The target is an Spx/MgsR family transcriptional regulator from Gammaproteobacteria.

Target sequence: MIKLYGIKNCDTVRKARKWLEQKGIEHTFTDYRDEPLSKSELNGWYDAVGDKLLNKRSTTWKQLSDAERSADSKDAIVGLLAQHPTLIKRPVLVKADTVHVGFSDKDYQQFF

Starting nanobody, numbered sequentially along the chain: EVQLVESGGGLVQAGGSLRLSCVASGIYEFGDGMAWYRQPPGNERDWVATIGSRGTAYADSVKGRFTVSRDNAKNTLYLQMNSLEPEDTATYYCWDDDREIWGQGTLVTVSS

In silico complex, binder last:
């Protein structure tokens, strides 16, 4: 089962959803502001993609304190992601044991 | 569909001031976080300022000179730019963090 996570009003997420639909790929979509992610899920994603999971472009990131931005342990980063969903690089694609963040046509063509 | 339209750019002498506006078309509320970026000629887009539910943040190069604000009732984001320097010459872009969309840009040229 292909699972896609993100924020439904995000243009990048909409592009990914349209790409999957146009290719006839069955998938689920979860908006993680409506259905908050567990730390267990975030830990698993961080293990798979590491620091790529962290969206440093986000406005939330720009507003964090210096102490918060200096966090570099897994526990600290996952804690920030759980507390501030916009810090999660979106969309997140889960296919079996593979986790991918972001969307491009080229990347998705490689996974399917 | 949301479109972001910047205005207020132009030619100004060093030491001068400009106020940029960004209006969301058609519908509706800006996302939680909004930002201004700028792209100097021949360079990449650089972050300038952010406003969101947690307040504001500024790039070091503009602190004390630029002020970001928003009027949610008018669906408008502002950037007040004072004490302009030639190095501030760039195309200025509005960014909606939730939707991950850019405006079309407005050119600011600061002459010595």
């Amino acid at each position: 089962m292909i699972k896609l996570y993100g924020i439904k009003n995000c243009d990048t997420v909409r592009k990914a959803r349209k790409w999957l639909e146009q290719k006839g790929i069955e998938h689920t979509f979860t908006d993680y502001r409506d259905e908050p992610l567990s730390k267990s899920e975030l830990n698993g994603w961080y293990d798979a993609v590491g620091d790529k999971l962290l969206n440093k472009r986000s406005t939330t990131w720009k507003q964090l304190s210096d102490a918060e931005r200096s966090a570099d342990s897994k526990d600290a980063i996952v804690g920030l992601l759980a507390q501030h969903p916009t810090l999660i690089k979106r969309p997140v694609l889960v296919k079996a044991d593979t986790v991918h963040v972001g969307f491009s046509d080229k990347d998705y063509q490689q996974f399917f | 569909e949301v479109q972001l339209v910047e205005s207020g750019g132009g030619l100004v002498q060093a030491g001068g001031s400009l106020r940029l506006s960004c209006v969301a078309s058609g519908i509706y509320e800006f996302g939680d976080g909004m930002a201004w970026y700028r792209q100097p000629p021949g360079n990449e887009r650089d972050w300038v300022a952010t406003i969101g539910s947690r307040g504001t943040a500024y790039a070091d190069s503009v602190k004390g000179r630029f002020t970001v604000s928003r009027d949610n009732a008018k669906n408008t984001l502002y950037l007040q730019m004072n004490s302009l320097e030639p190095e501030d010459t760039a195309t200025y872009y509005c960014w909606d963090d939730d939707r991950e969309i850019w405006g079309q840009g407005t050119l600011v040229t600061v002459s010595s």

All structures and binding effects described here are predicted by computation, not measured in a laboratory.

## Trial 1

Problem: The starting nanobody is the first reference. Its I51 and G52 graze target Q63, D97 contacts target S58 and hydrogen-bonds to T59 and R90, and D98 forms a salt bridge with target R33. What does I51V/G52A/D97N/D98S do?

Solution: The calculation strongly disfavors it and finds no reliable binding pose. Removing two negative charges near target arginines may hurt, but the four changes cannot be separated.

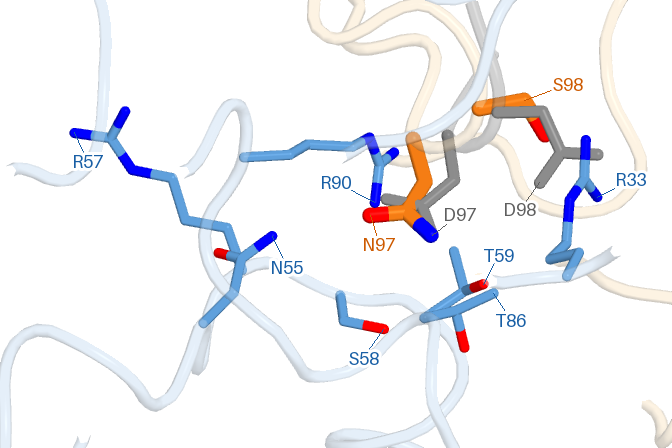
D97N/D98S near target R33, T59 and R90, with old side chains gray, new ones orange and target residues blue. Throughout, dashed lines are the polar contacts of just the one model drawn; some don't hold up in repeat predictions, and the text doesn't count them.

## Trial 2

Problem: D97, in the binder's CDR3 loop, hydrogen-bonds to both the side chain and backbone of target T59. How does D97L fare alone?

Solution: It is a much poorer predicted binder, with no dependable pose. Leucine is similar in size but has no polar atoms in its side chain, so it probably leaves T59's bonding groups unsatisfied.

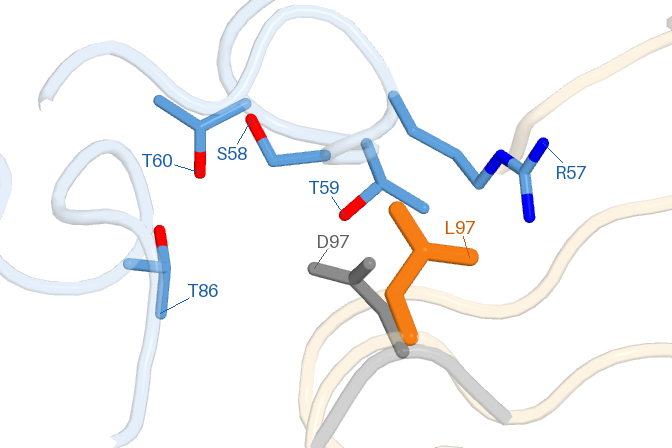
D97L laid onto the reference pose, near target S58 and T59.

## Trial 3

Problem: The backbone of binder G55, in CDR2, hydrogen-bonds to target Q63. What follows from G55Y?

Solution: Predicted binding is far poorer, and the complex cannot be modelled with confidence. The loop may need glycine's small size or unusual backbone angles to meet Q63.

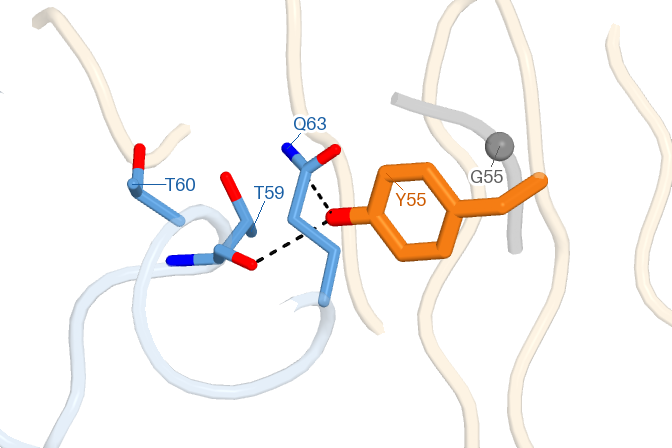
G55Y near target T59, T60 and Q63.

## Trial 4

Problem: Binder E100, in CDR3, lies against target C10 and R90, hydrogen-bonds to T12 and forms a salt bridge with R90. What happens when E100D shortens it?

Solution: The calculation favors the change, which enters the reference. D100 keeps the T12 bond and pairs with target R57. Binder D97 takes over the R90 salt bridge while losing contact with S58, and binder W95 meets target T59. The shorter acid may let the loop distribute its charges better.

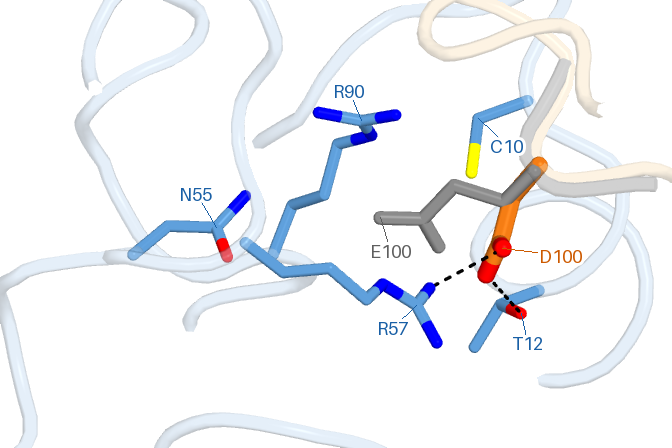
E100D among target C10, T12, R57 and R90.

## Trial 5

Problem: Binder Y28 and D32 make no lasting target contact, G52 grazes target Q63, and R54 touches Q63 and pairs with target E68. How does Y28H/D32N/G52N/R54Y compare?

Solution: The calculation finds little difference, so the reference stays. N52 hydrogen-bonds to target T59 and Q63, and Y54 to H84. These gains may be offset by the loss of the E68 salt bridge and of contacts from binder T50 and W95.

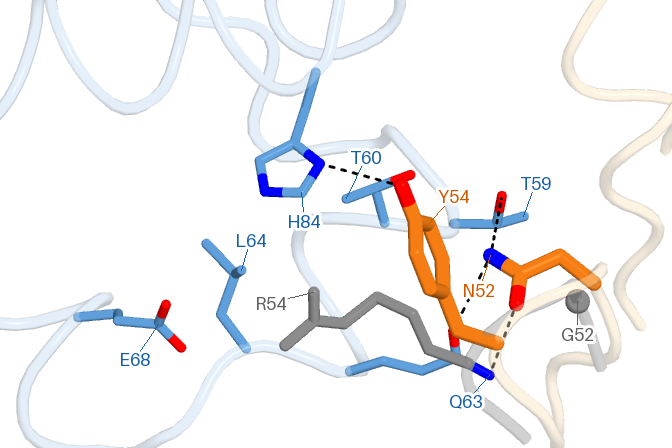
R54Y/G52N near target T59, Q63, E68 and H84.

## Trial 6

Problem: Binder G52, in CDR2, has only a glancing contact with target Q63. What is the effect of G52L?

Solution: This is a better predicted binder and becomes the reference. L52 rests against target T59 and Q63, plausibly filling spare room, although binder T50 and R54 lose their packing against Q63.

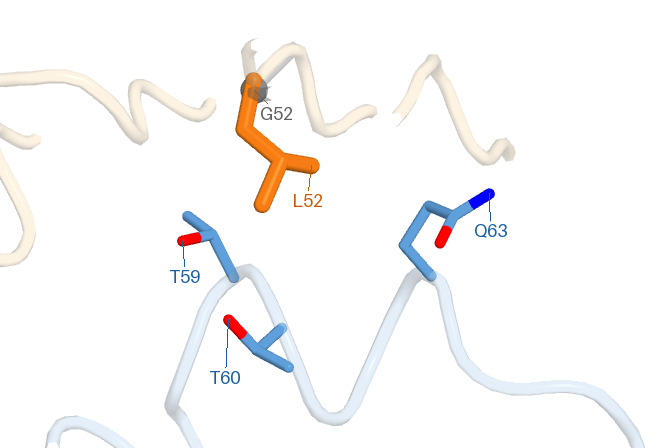
G52L beside target T59, T60 and Q63.

## Trial 7

Problem: Binder Y28 has no lasting contact, L52 rests against target T59 and Q63, R54 now hydrogen-bonds to Q63, and D98 pairs with target R33. What does Y28T/L52G/R54L/D98Q do?

Solution: It is favored by the calculation and becomes the reference, so position 52 returns to glycine. L54 lies against target Q63 and H84 and bonds to Q63 through its backbone. Q98 hydrogen-bonds to R33 and keeps the backbone bond to target R90. Binder T50 and G55 regain Q63, and binder A57 meets target K62. A closer CDR2 fit may explain the gain, though no single change can be credited.

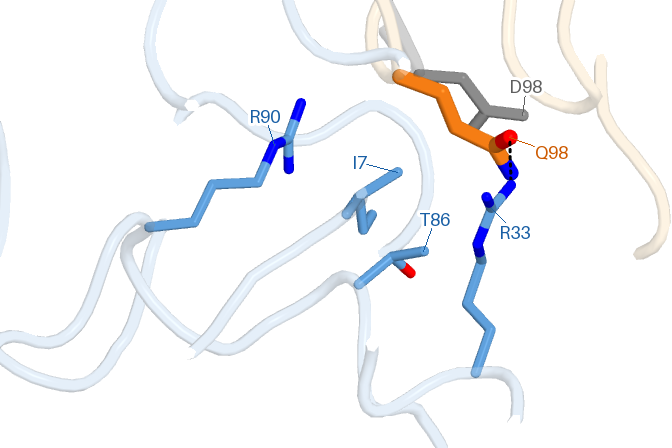
D98Q near target I7, R33, T86 and R90.

## Trial 8

Problem: Binder G33, in CDR1, only brushes target T59. What comes of G33T?

Solution: The change is strongly disfavored by the calculation, and no trustworthy pose emerges. A faint contact need not mean free space: a branched side chain may crowd T59 or distort the loop.

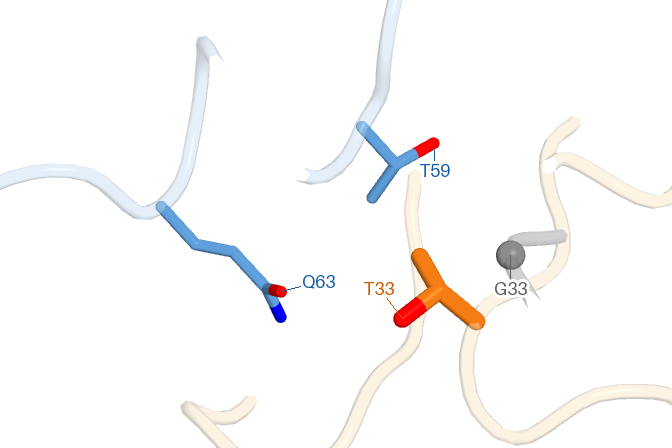
G33T near target T59 and Q63.

## Trial 9

Problem: Binder L54 lies against target Q63 and H84. How does L54F fare?

Solution: Predicted binding is about the same, and leucine stays. F54 keeps those contacts and the backbone bond to Q63, and also reaches target T60. The site appears to accept either hydrophobic side chain.

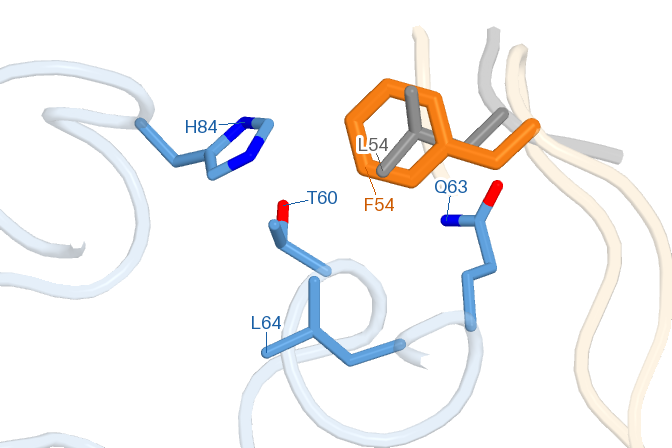
L54F near target T60, Q63 and H84.

## Trial 10

Problem: Binder G33 brushes target T59, L54 and G55 bond to target Q63, and R99 touches target N9 and bonds backbone to backbone with D11. What does G33S/L54F/G55M/R99K do?

Solution: It is a far poorer predicted binder, without a reliable pose. L54F was neutral alone, so suspicion falls on replacing the two glycines, although R99K may contribute.

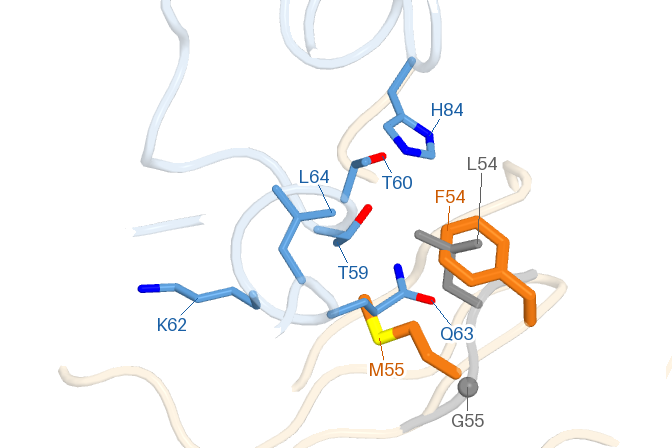
L54F/G55M laid onto the reference pose, near target Q63 and H84.

## Trial 11

Problem: Binder Q98 hydrogen-bonds to target R33 and, through its backbone, to R90. What follows from Q98Y?

Solution: The calculation disfavors it. Y98 touches target I7, N9 and R33 and hydrogen-bonds to N9, but both original bonds disappear. The added surface apparently does not make up for them.

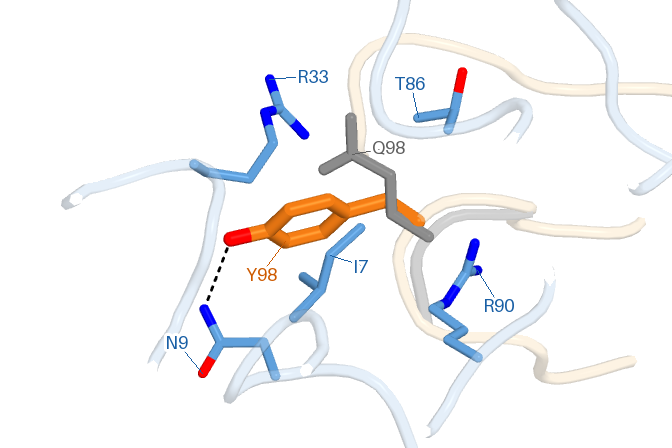
Q98Y among target I7, N9, R33 and R90.

## Trial 12

Problem: Binder M34 and G52 graze target T59 and Q63, respectively. Binder W95 lies against target R57 and T59, and R99 contacts N9 and D11. How does M34Y/G52Q/W95Y/R99L compare?

Solution: Predicted binding is much poorer. Q52 gains hydrogen bonds to target T59 and T60, and L99 preserves the old contacts. However, Y95 loses T59, binder T50 loses K62 and Q63, and binder L54 loses its bond to Q63. These losses may matter more, but the responsible change is uncertain.

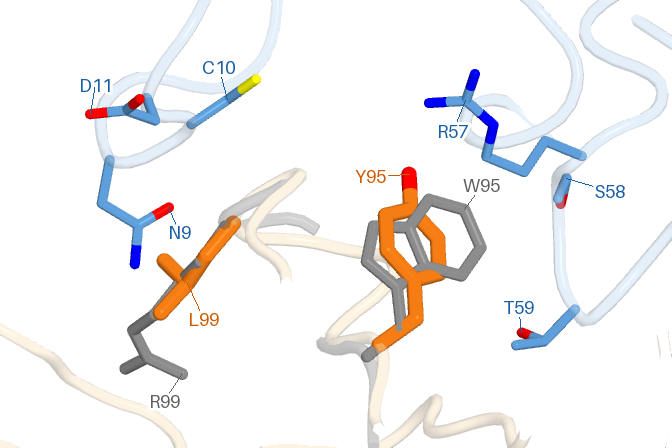
R99L/W95Y near target N9, D11, R57 and T59.

## Trial 13

Problem: Binder G33 brushes target T59, D97 bonds to T59 and R90, R99 contacts target N9 and D11, and D100 bonds to T12. What happens with G33F/D97Y/R99T/D100V?

Solution: The calculation strongly disfavors the set and cannot place it confidently. Single replacements at 33 and 97 were already damaging, so rings there are plausible causes, as is the loss of D100's hydrogen bond.

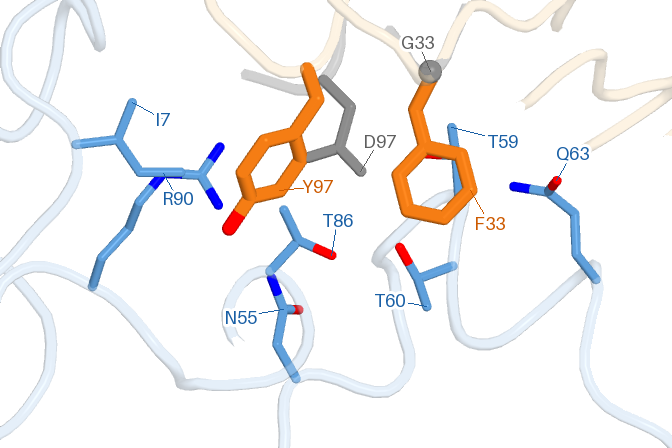
D97Y/G33F laid onto the reference pose, near target T59 and R90.

## Trial 14

Problem: Binder G33 and A35 skim target T59, while S53 grazes target Q63 and G55 bonds to it. What does G33N/A35K/S53I/G55N do?

Solution: This is a much poorer predicted binder, with no credible pose. Every new side chain is larger, so crowding around T59 and Q63 is possible, though no change is isolated.

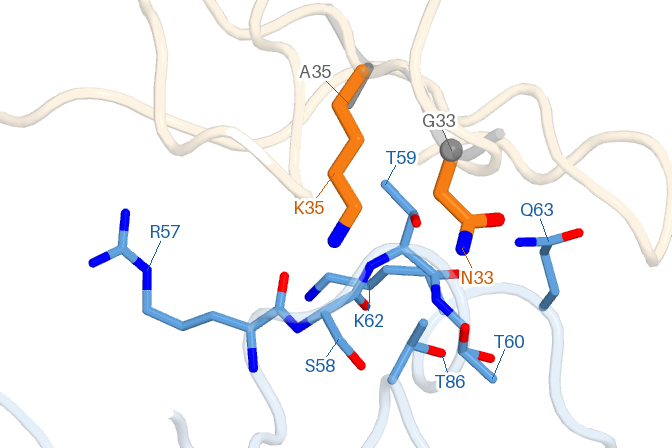
A35K/G33N laid onto the reference pose, near target T59 and Q63.

## Trial 15

Problem: Binder D97 touches target S58, hydrogen-bonds to T59 and forms a salt bridge with R90. How does D97H fare?

Solution: It is heavily disfavored by the calculation, and the pose becomes uncertain. Histidine can form hydrogen bonds but is bulkier and lacks the negative charge. Together with D97L, this suggests that the site needs a compact acid.

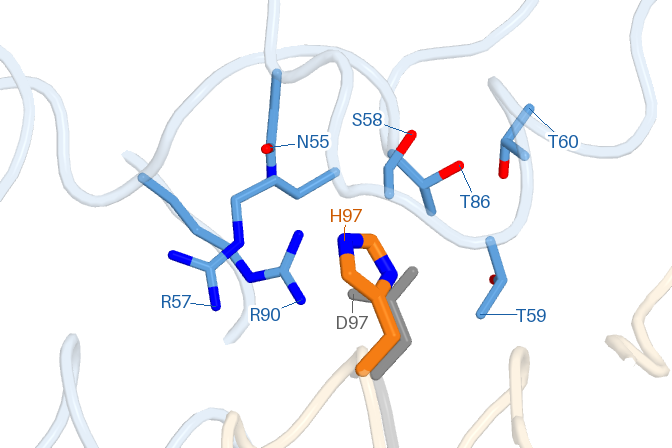
D97H among target S58, T59 and R90.

## Trial 16

Problem: Binder I101, in CDR3, rests against target D11. What is the effect of I101T?

Solution: The variant is a poorer predicted binder, although T101 hydrogen-bonds to D11 and the backbone of binder G52 gains a bond to target Q63. The contacts do not explain this well; isoleucine's packing may be worth more than a bond that competes with water.

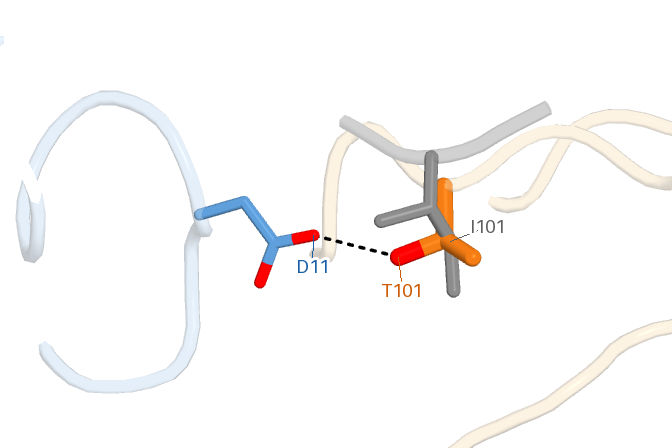
I101T beside target D11.

## Trial 17

Problem: Binder D100 hydrogen-bonds to target T12. What comes of D100Y?

Solution: The calculation disfavors it by a wide margin. Y100 lies against target C10 and R90 and bonds to target N55, but gives up T12. Binder Q98 gains target N9, while binder D97 loses its R90 salt bridge and binder W95 and A57 lose contacts. The ring probably disturbs the polar network that the short acid supports.

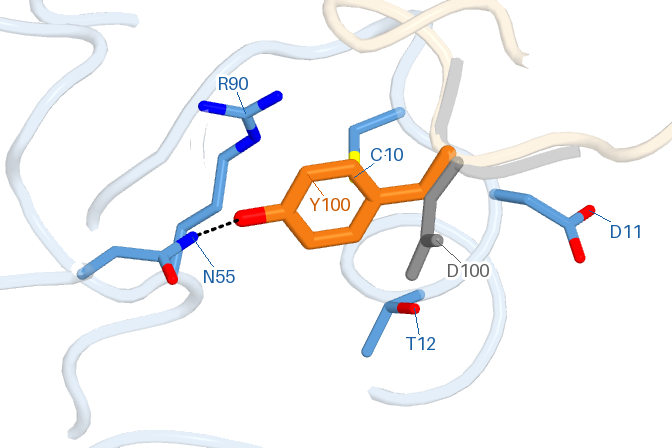
D100Y near target C10, T12, N55 and R90.

## Trial 18

Problem: Binder L54 covers target Q63 and H84 and bonds to Q63 through its backbone. What does L54D do?

Solution: It is a far poorer predicted binder. D54 hardly reaches Q63 and loses both H84 and the backbone bond. Arginine, tyrosine, leucine and phenylalanine all engage this patch, so aspartate is probably too short, and its charge may also be unwelcome.

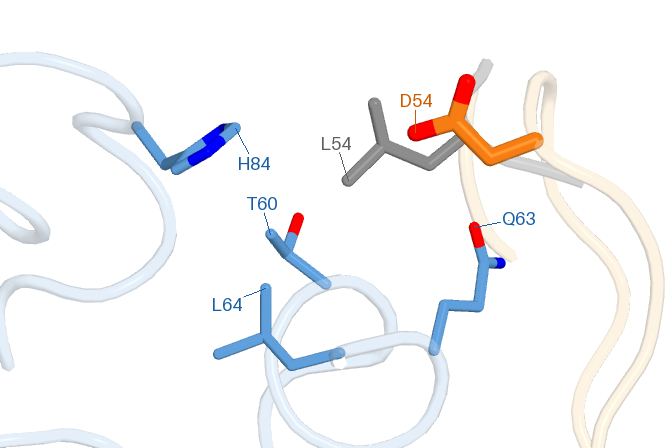
L54D near target Q63, L64 and H84.

## Trial 19

Problem: Binder G33 brushes target T59, S53 and G55 meet target Q63, and I101 rests against target D11. How does G33K/S53G/G55S/I101Q compare?

Solution: It is strongly disfavored by the calculation and yields no dependable pose. The cause is not isolated, but every variant replacing G33 or G55 behaves this way.

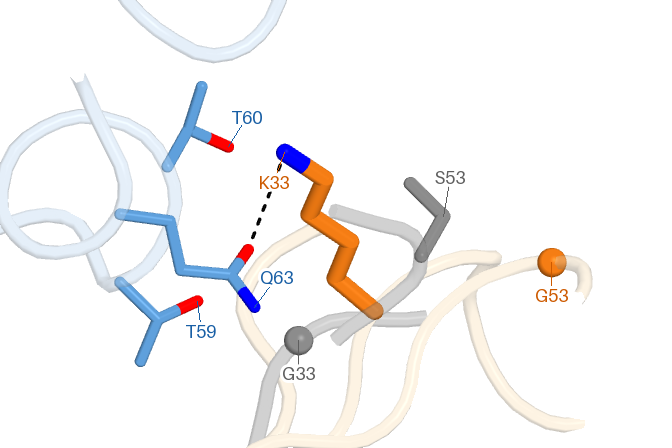
G33K/S53G laid onto the reference pose, near target T59, T60 and Q63.

## What this target wants from a binder

The best design comes from trial 7 and carries Y28T/R54L/D98Q/E100D relative to the start. It is a far better predicted binder than the starting nanobody, and its interface is modelled with confidence.

Final sequence: EVQLVESGGGLVQAGGSLRLSCVASGITEFGDGMAWYRQPPGNERDWVATIGSLGTAYADSVKGRFTVSRDNAKNTLYLQMNSLEPEDTATYYCWDDQRDIWGQGTLVTVSS

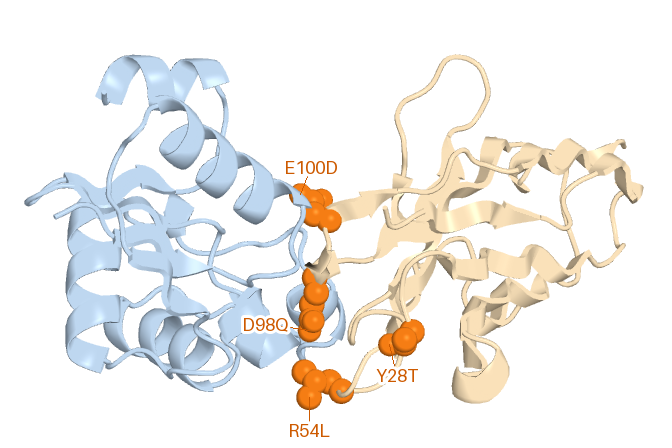
The final complex, with the target pale blue, the binder pale orange and side chains that differ from the start as orange spheres.

In CDR3, the predictions favor aspartate at binder position 97, bonded to target T59 and R90, and another at 100, bonded to T12. They prefer glutamine to tyrosine at 98, facing target R33, and isoleucine to threonine at 101, against D11. Binder R99 adds a backbone bond to D11, and W95 covers target R57 and T59, though neither is tested alone.

Around target K62, Q63 and H84, the predictions favor leucine or phenylalanine at binder position 54, with binder W47, T50 and A57 supplying further packing. Leucine at 52 helps in one background but is absent from the best design.

The predictions argue against replacing binder G33, G55 or D97, placing aspartate at 54, or putting tyrosine at 98 or 100. New contacts tend not to pay when they displace existing hydrogen bonds to this target.